# Reshaping a helical minibinder against a Fur family regulator

We began with a 78-residue minibinder that laid its second helix along the target and reached in with one side chain from its first. The target was a Fur family transcriptional regulator from Sulfolobaceae.

Target sequence: MEVELANILRSHGLKVTPQRLSILRILYKGGHFSGEQIYNELKKSEPSISLSTVYNTLNSLTEAGILNAFEINGITWYEIKRDLHINVYCQDTNQIIDITNIDLKFLYEELEKMGIYTKTLNIVAIAECSKLLRENQIGTS

Starting binder: NLEAELEAAKQKRDELNQKYKKQMMRLQEIKPKLSPSQMKVYEKVKKGIQLVYQVFRQEMLVEIEYLFKKIAKLEAAQ

Folding the sequences together gives this model.
Amino acid sequence: MEVELANILRSHGLKVTPQRLSILRILYKGGHFSGEQIYNELKKSEPSISLSTVYNTLNSLTEAGILNAFEINGITWYEIKRDLHINVYCQDTNQIIDITNIDLKFLYEELEKMGIYTKTLNIVAIAECSKLLRENQIGTS
Amino acid sequence: NLEAELEAAKQKRDELNQKYKKQMMRLQEIKPKLSPSQMKVYEKVKKGIQLVYQVFRQEMLVEIEYLFKKIAKLEAAQ
Repeated sequence: MEVELANILRSHGLKVTPQRLSILRILYKGGHFSGEQIYNELKKSEPSISLSTVYNTLNSLTEAGILNAFEINGITWYEIKRDLHINVYCQDTNQIIDITNIDLKFLYEELEKMGIYTKTLNIVAIAECSKLLRENQIGTS
Repeated sequence: NLEAELEAAKQKRDELNQKYKKQMMRLQEIKPKLSPSQMKVYEKVKKGIQLVYQVFRQEMLVEIEYLFKKIAKLEAAQ
């Protein structure tokens, strides 16, 4: 795990630092995390960590293409960058779930027809999620 | 200062969550004792409490997010 995370950092042009590794360790478990959640988790092992360090590290990881950031209702959420998917905010449960079983590649194709070559595309749905969805296998953060 | 404001906002969020948890526990305790006609009122009250909670929870989360980012910006400017 630690060697793999270090290689990810190097392959994206970043120096290996404890803070970068710690943030990747949190996010590599899967799911979605706000800056507050990441800060609170890091403080458990690094009580002196500053907010500026956390946000600067999150920004550098996002700019390097390792993390994806998206906004829901004024809150920035972070995840490991991966193929295009839908992030659903379930208003009835306050959970963010991933919808990854829909082929969304056509969206890039349509934008390219317009001459738009996207670097980042985020899809956010705000919804009520059914009891049936909660009983089924879902990815949550 | 901003750090004190942040801790006050987090405390208010915790108090809101505790109040909501207690309200839901009380509703769950009375549910088995309700007649079918009382069940309609129960669902209305429950939905009302959930709606109010969601609005205030969202407001607190946005305030906390703003304060976190503002503190981080000020630290970076030093």

Every structure and outcome here was predicted by computation, and none was measured in an experiment.

On the binder's second helix, F68 nestled among target E36, Y39, L51 and Y55, with binder I71 and A72 also leaning on that leucine. Binder E75 hydrogen-bonded to target L51 and S52, and binder E65 and K69 to target T76. Further along, binder L61, Q58 and R57 met target I75, N73 and N94, respectively. From the first helix, R13 formed a salt bridge with target E36.

## L61M+V62A+E75Q

Our first mutant, L61M+V62A+E75Q, was predicted to strengthen binding and became the current lead. Binder M61 still rested on target I75, and A62, like the valine, only grazed target N73. Binder Q75 kept the hydrogen bonds to the backbone of target L51 and S52 but gave up the other S52 contacts, and binder Q58 lost its bond to target N73. These contacts did not explain the gain, and no single swap could be credited.

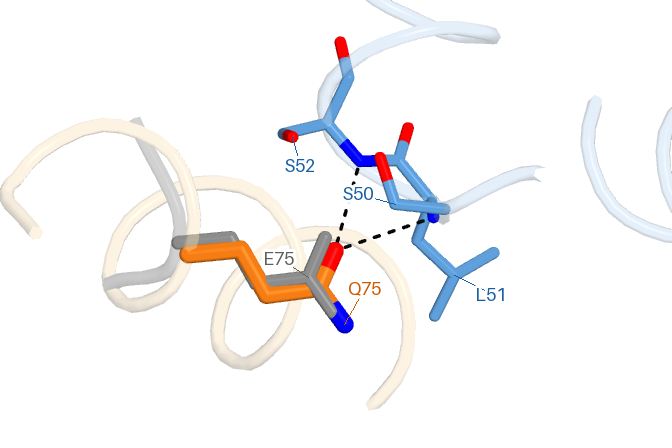
E75Q beside target S50, L51 and S52, with the old side chain gray, the new one orange and target residues blue. In every panel, a dashed line is a polar contact in that particular model; the text follows the consensus of the predictions, so the two can differ.

## L51R+Q58N+E65D

With L51R+Q58N+E65D, the modelled interface held level, so the current lead stayed. Binder position 51 had no lasting contact before or after, and D65 preserved the glutamate's contacts. Binder N58 traded packing on target N73 for a hydrogen bond to target Y89. Binder Q54 and I64 also picked up contacts, with no net benefit.

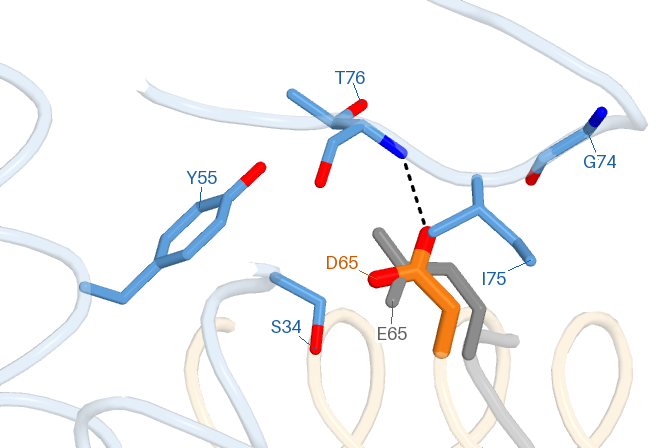
E65D with target S34, Y55, G74, I75 and T76.

## Q75F

Q75F was predicted to weaken binding sharply. The glutamine had hydrogen-bonded to the backbone of target L51 and S52, and with phenylalanine the binder could no longer be placed reliably. A bulky ring with no polar atoms was probably a poor partner for exposed backbone.

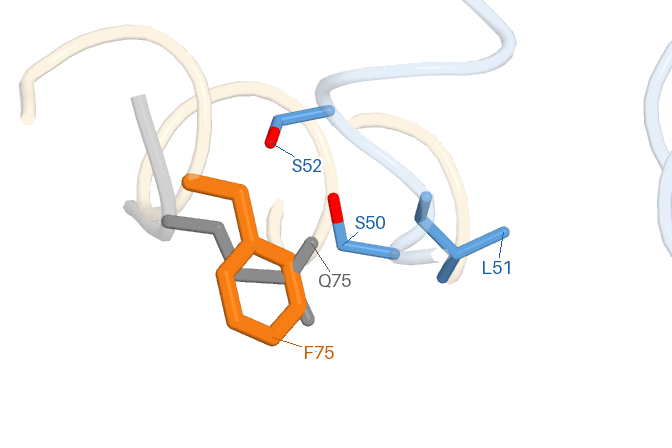
Q75F overlaid on the earlier pose, with target S50, L51 and S52.

## A72Y

The modelled interface deteriorated severely with A72Y. Alanine had sat against target L51 and Y55, whereas the mutant gave no dependable complex. The likely reason was space, since a gap that suits a methyl group can hardly take a tyrosine ring.

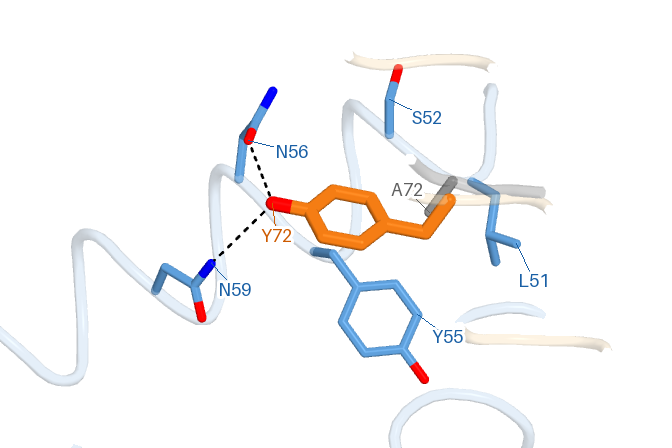
A72Y with target L51, S52, Y55, N56 and N59.

## R13E

R13E brought a large predicted weakening of binding, and the binder's position became uncertain. Arginine had paired with target E36, so reversing the charge presumably turned attraction into repulsion.

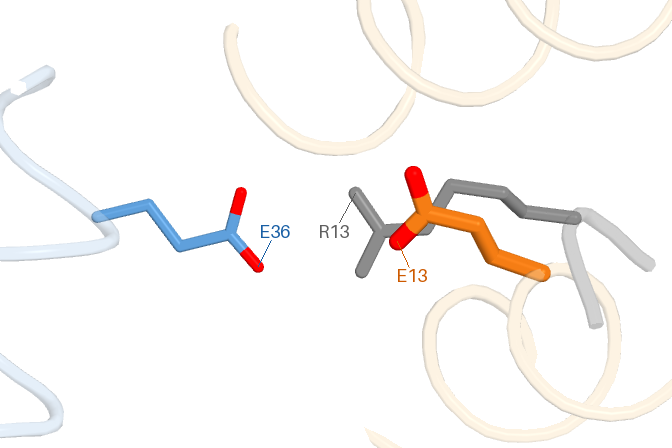
R13E beside target E36.

## E65D

On its own, E65D was predicted to weaken binding. The aspartate still touched target I75 and bonded to the T76 backbone, but other contacts shifted. Binder Q54 lost its bond to the backbone of target Q91, binder R57 came off target N94, and binder M61 moved from target I75 to W77. New packing by binder I64 and F68 did not make up for this. Perhaps the shorter side chain drew the helix into a different seat, at a cost that the accompanying swaps had offset in L51R+Q58N+E65D.

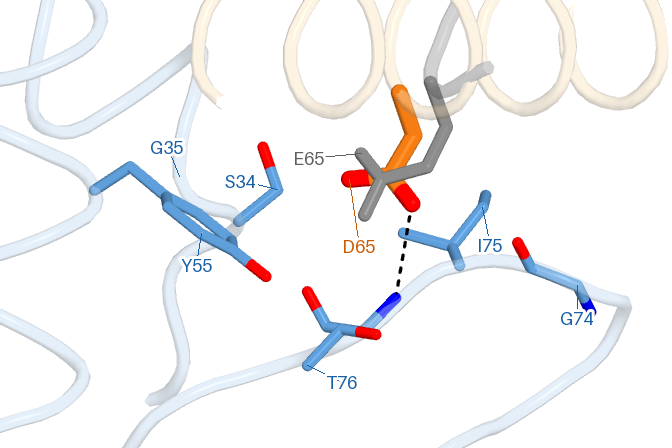
E65D with target S34, G35, Y55, G74, I75 and T76.

## K10Y+E65W+F68Y

Under K10Y+E65W+F68Y, the modelled interface deteriorated greatly, leaving no trustworthy arrangement to inspect. Binder K10 had only brushed target E36, but E65 had held target I75 and T76, and F68 had filled the patch around target Y39 and Y55. Crowding by the larger side chains was plausible, though no one swap could be blamed.

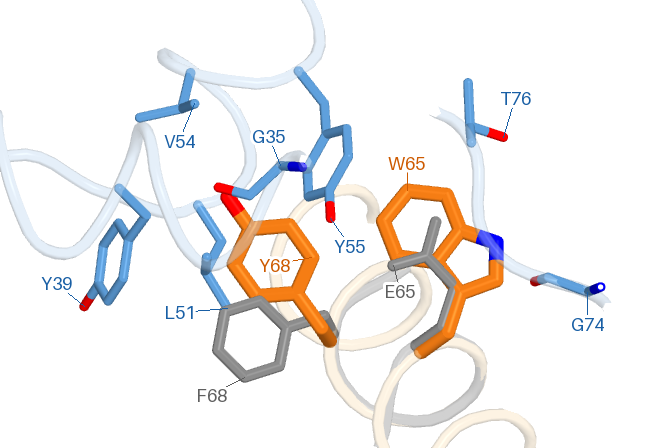
E65W+F68Y overlaid on the earlier pose, with target G35, Y39, L51, V54, Y55, G74 and T76.

## R13L+F68L+Q75N

R13L+F68L+Q75N was predicted to weaken binding drastically, and no clear binding mode emerged. The mutant removed the charge facing target E36, took the ring out of the hydrophobic patch and shortened the amide that had reached the backbone of target L51 and S52. Any of these could have mattered.

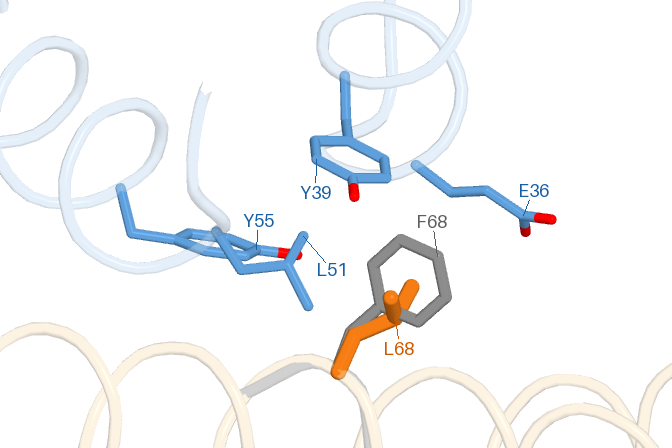
F68L overlaid on the earlier pose, with target E36, Y39, L51 and Y55.

## F68N

With F68N alone, the modelled interface deteriorated badly. Phenylalanine had packed against target E36, Y39, L51 and Y55, and without it the binder found no convincing seat. A small polar amide probably could not cover that largely hydrophobic surface.

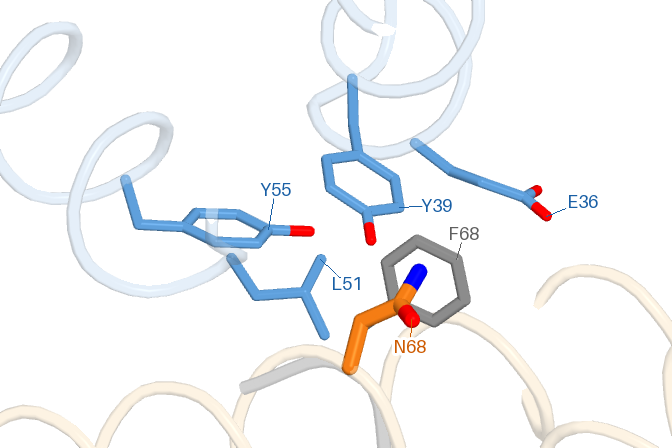
F68N with target E36, Y39, L51 and Y55.

## L6F+K10Q+Y53K

The modelled interface improved with L6F+K10Q+Y53K, which became the current lead. Where binder L6 had made no lasting contact, F6 reached target E36, Y39 and L51. Binder Q10 turned a glancing touch into hydrogen bonds with target E36 and N40, while position 53 still only skimmed target N94. Binder M61, I64 and F68 also gained packing, on target W77, E36 and G35 respectively. Fuller engagement of the first helix seemed the likeliest explanation, although the swaps were not tried separately.

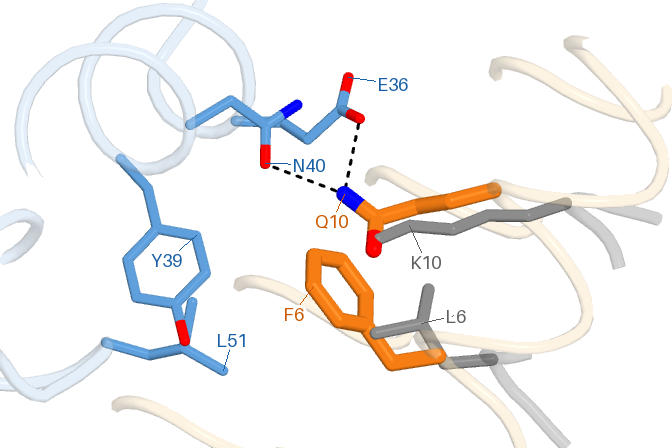
L6F+K10Q with target E36, Y39, N40 and L51.

## V45I

V45I left predicted binding essentially unchanged and was not kept. Neither side chain made steady contact with the target, so the extra carbon apparently had little to offer.

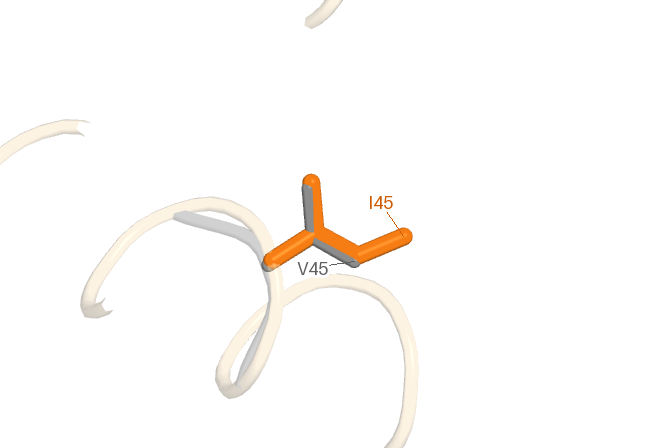
V45I with the old binder overlaid on the new pose and no target residue near enough to draw.

## Q10S

Q10S was predicted to weaken binding greatly, with the binder's placement left in doubt. Serine was probably too short to reproduce the glutamine's hydrogen bonds to target E36 and N40. Earlier designs had docked with lysine here and without those bonds, however, so their loss did not fully explain the size of the drop.

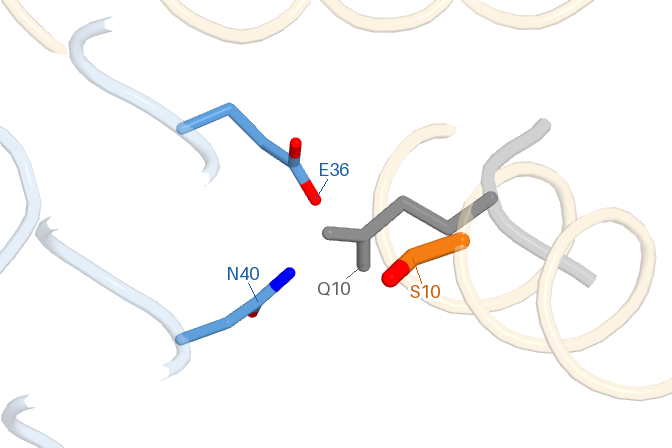
Q10S with target E36 and N40.

## R57Y

R57Y improved the modelled interface and joined the current lead. Tyrosine lay against target N94, as arginine had. Meanwhile binder K53 gained a hydrogen bond to that asparagine, and binder F68 lost touch with target Y39. The stiffer ring may have given N94 a steadier surface to rest on.

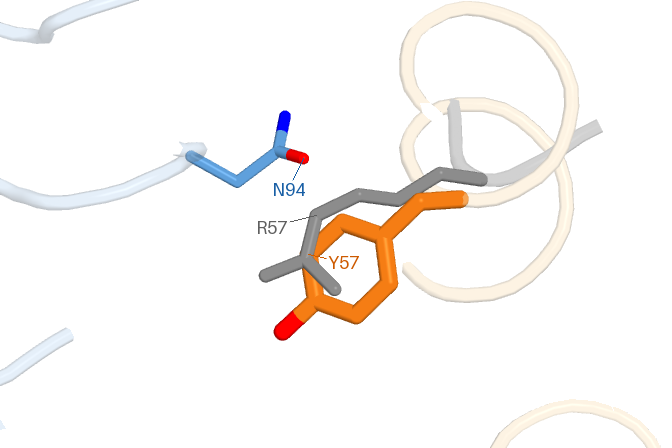
R57Y beside target N94.

## R13N+E65Q+F68K

For R13N+E65Q+F68K, predicted binding weakened steeply, and no reliable complex formed. The swaps removed the salt bridge to target E36, neutralized the side chain at target T76 and put a charge where phenylalanine had met target L51 and Y55. The result echoed the single swaps at binder positions 13 and 68, but could not tell us what E65Q did.

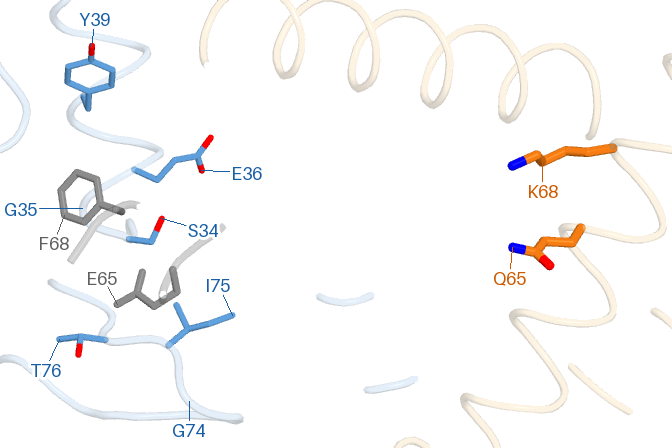
E65Q+F68K overlaid on the earlier pose, with target S34, G35, E36, Y39, G74, I75 and T76.

## Q54A

Q54A was predicted to strengthen binding, and this mutant took over as the current lead. Glutamine had rested on target Q91, whereas alanine packed against target D92 and bonded through its own backbone to target N94. Binder L51 now reached target D92 too, and binder Q58 met target N73 and bonded to Y89. Binder K53 lost its bond to target N94, and binder M61 its contact with target I75. The smaller side chain probably let the helix settle closer to this loop.

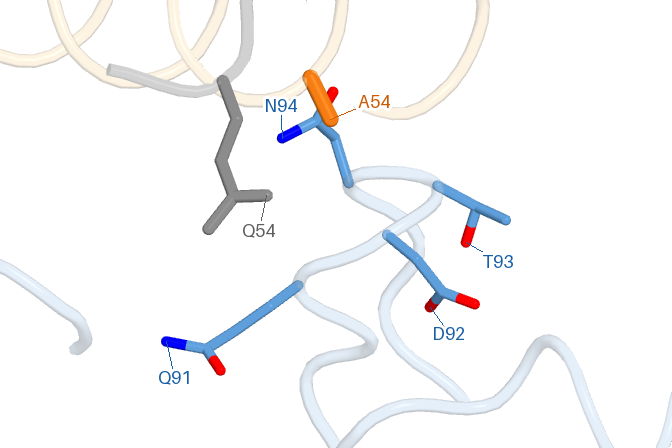
Q54A with target Q91, D92, T93 and N94.

## E43Q

E43Q made no appreciable difference to the modelled interface and was not carried forward. Glutamate had lacked a steady partner, and glutamine only brushed target R134, presumably too lightly to matter.

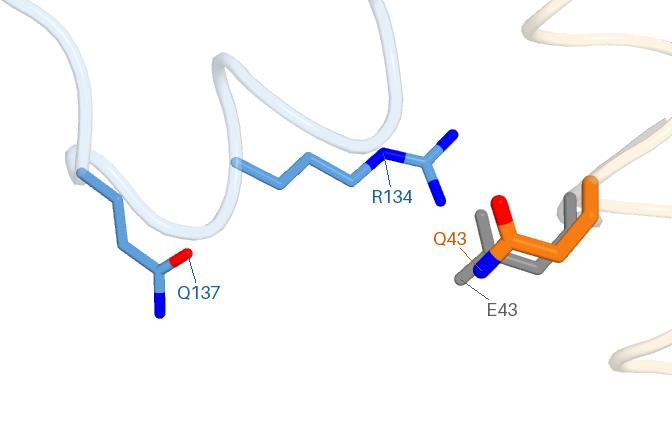
E43Q with target R134 and Q137.

## L6F+K10Q+Y53K+Q54A+R57Y+L61M+V62A+E75Q

The best design overall was the one reached with Q54A. It carried these eight swaps, had a confidently modelled interface and was predicted to bind far more strongly than the start.

Final binder: NLEAEFEAAQQKRDELNQKYKKQMMRLQEIKPKLSPSQMKVYEKVKKGIQLVKAVFYQEMMAEIEYLFKKIAKLQAAQ

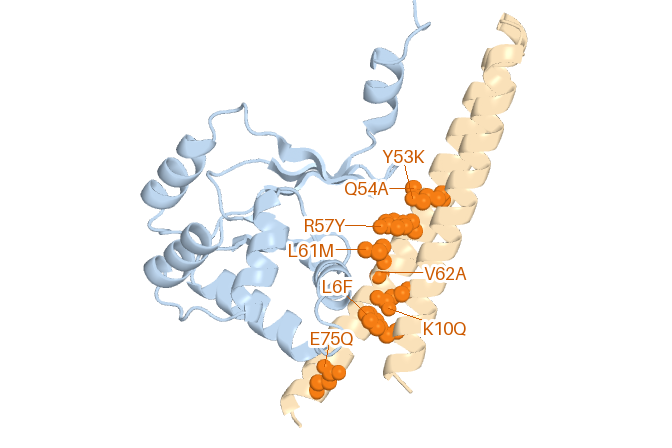
The whole final complex, with the target pale blue, the binder pale orange and side chains that differ from the start as orange spheres.

So what did this target want from a binder? At the patch formed by target Y39, L51 and Y55, the predictions favored phenylalanine at binder position 68, supported by F6 and I71, with a small alanine at 72. Around it they favored polar side chains with enough reach: a positive R13 for target E36, Q10 for target E36 and N40, E65 for the backbone of target T76, and Q75 for the backbone of target L51 and S52. Near target D92 and N94, they preferred a small residue at binder position 54 and tyrosine at 57.

They disfavored bulky rings at binder positions 72 and 75, a small polar residue at 68, a negative charge at 13, and shortening Q10 to serine or E65 to aspartate. Conservative swaps outside the main contact surface, at binder positions 43 and 45, brought no predicted gain.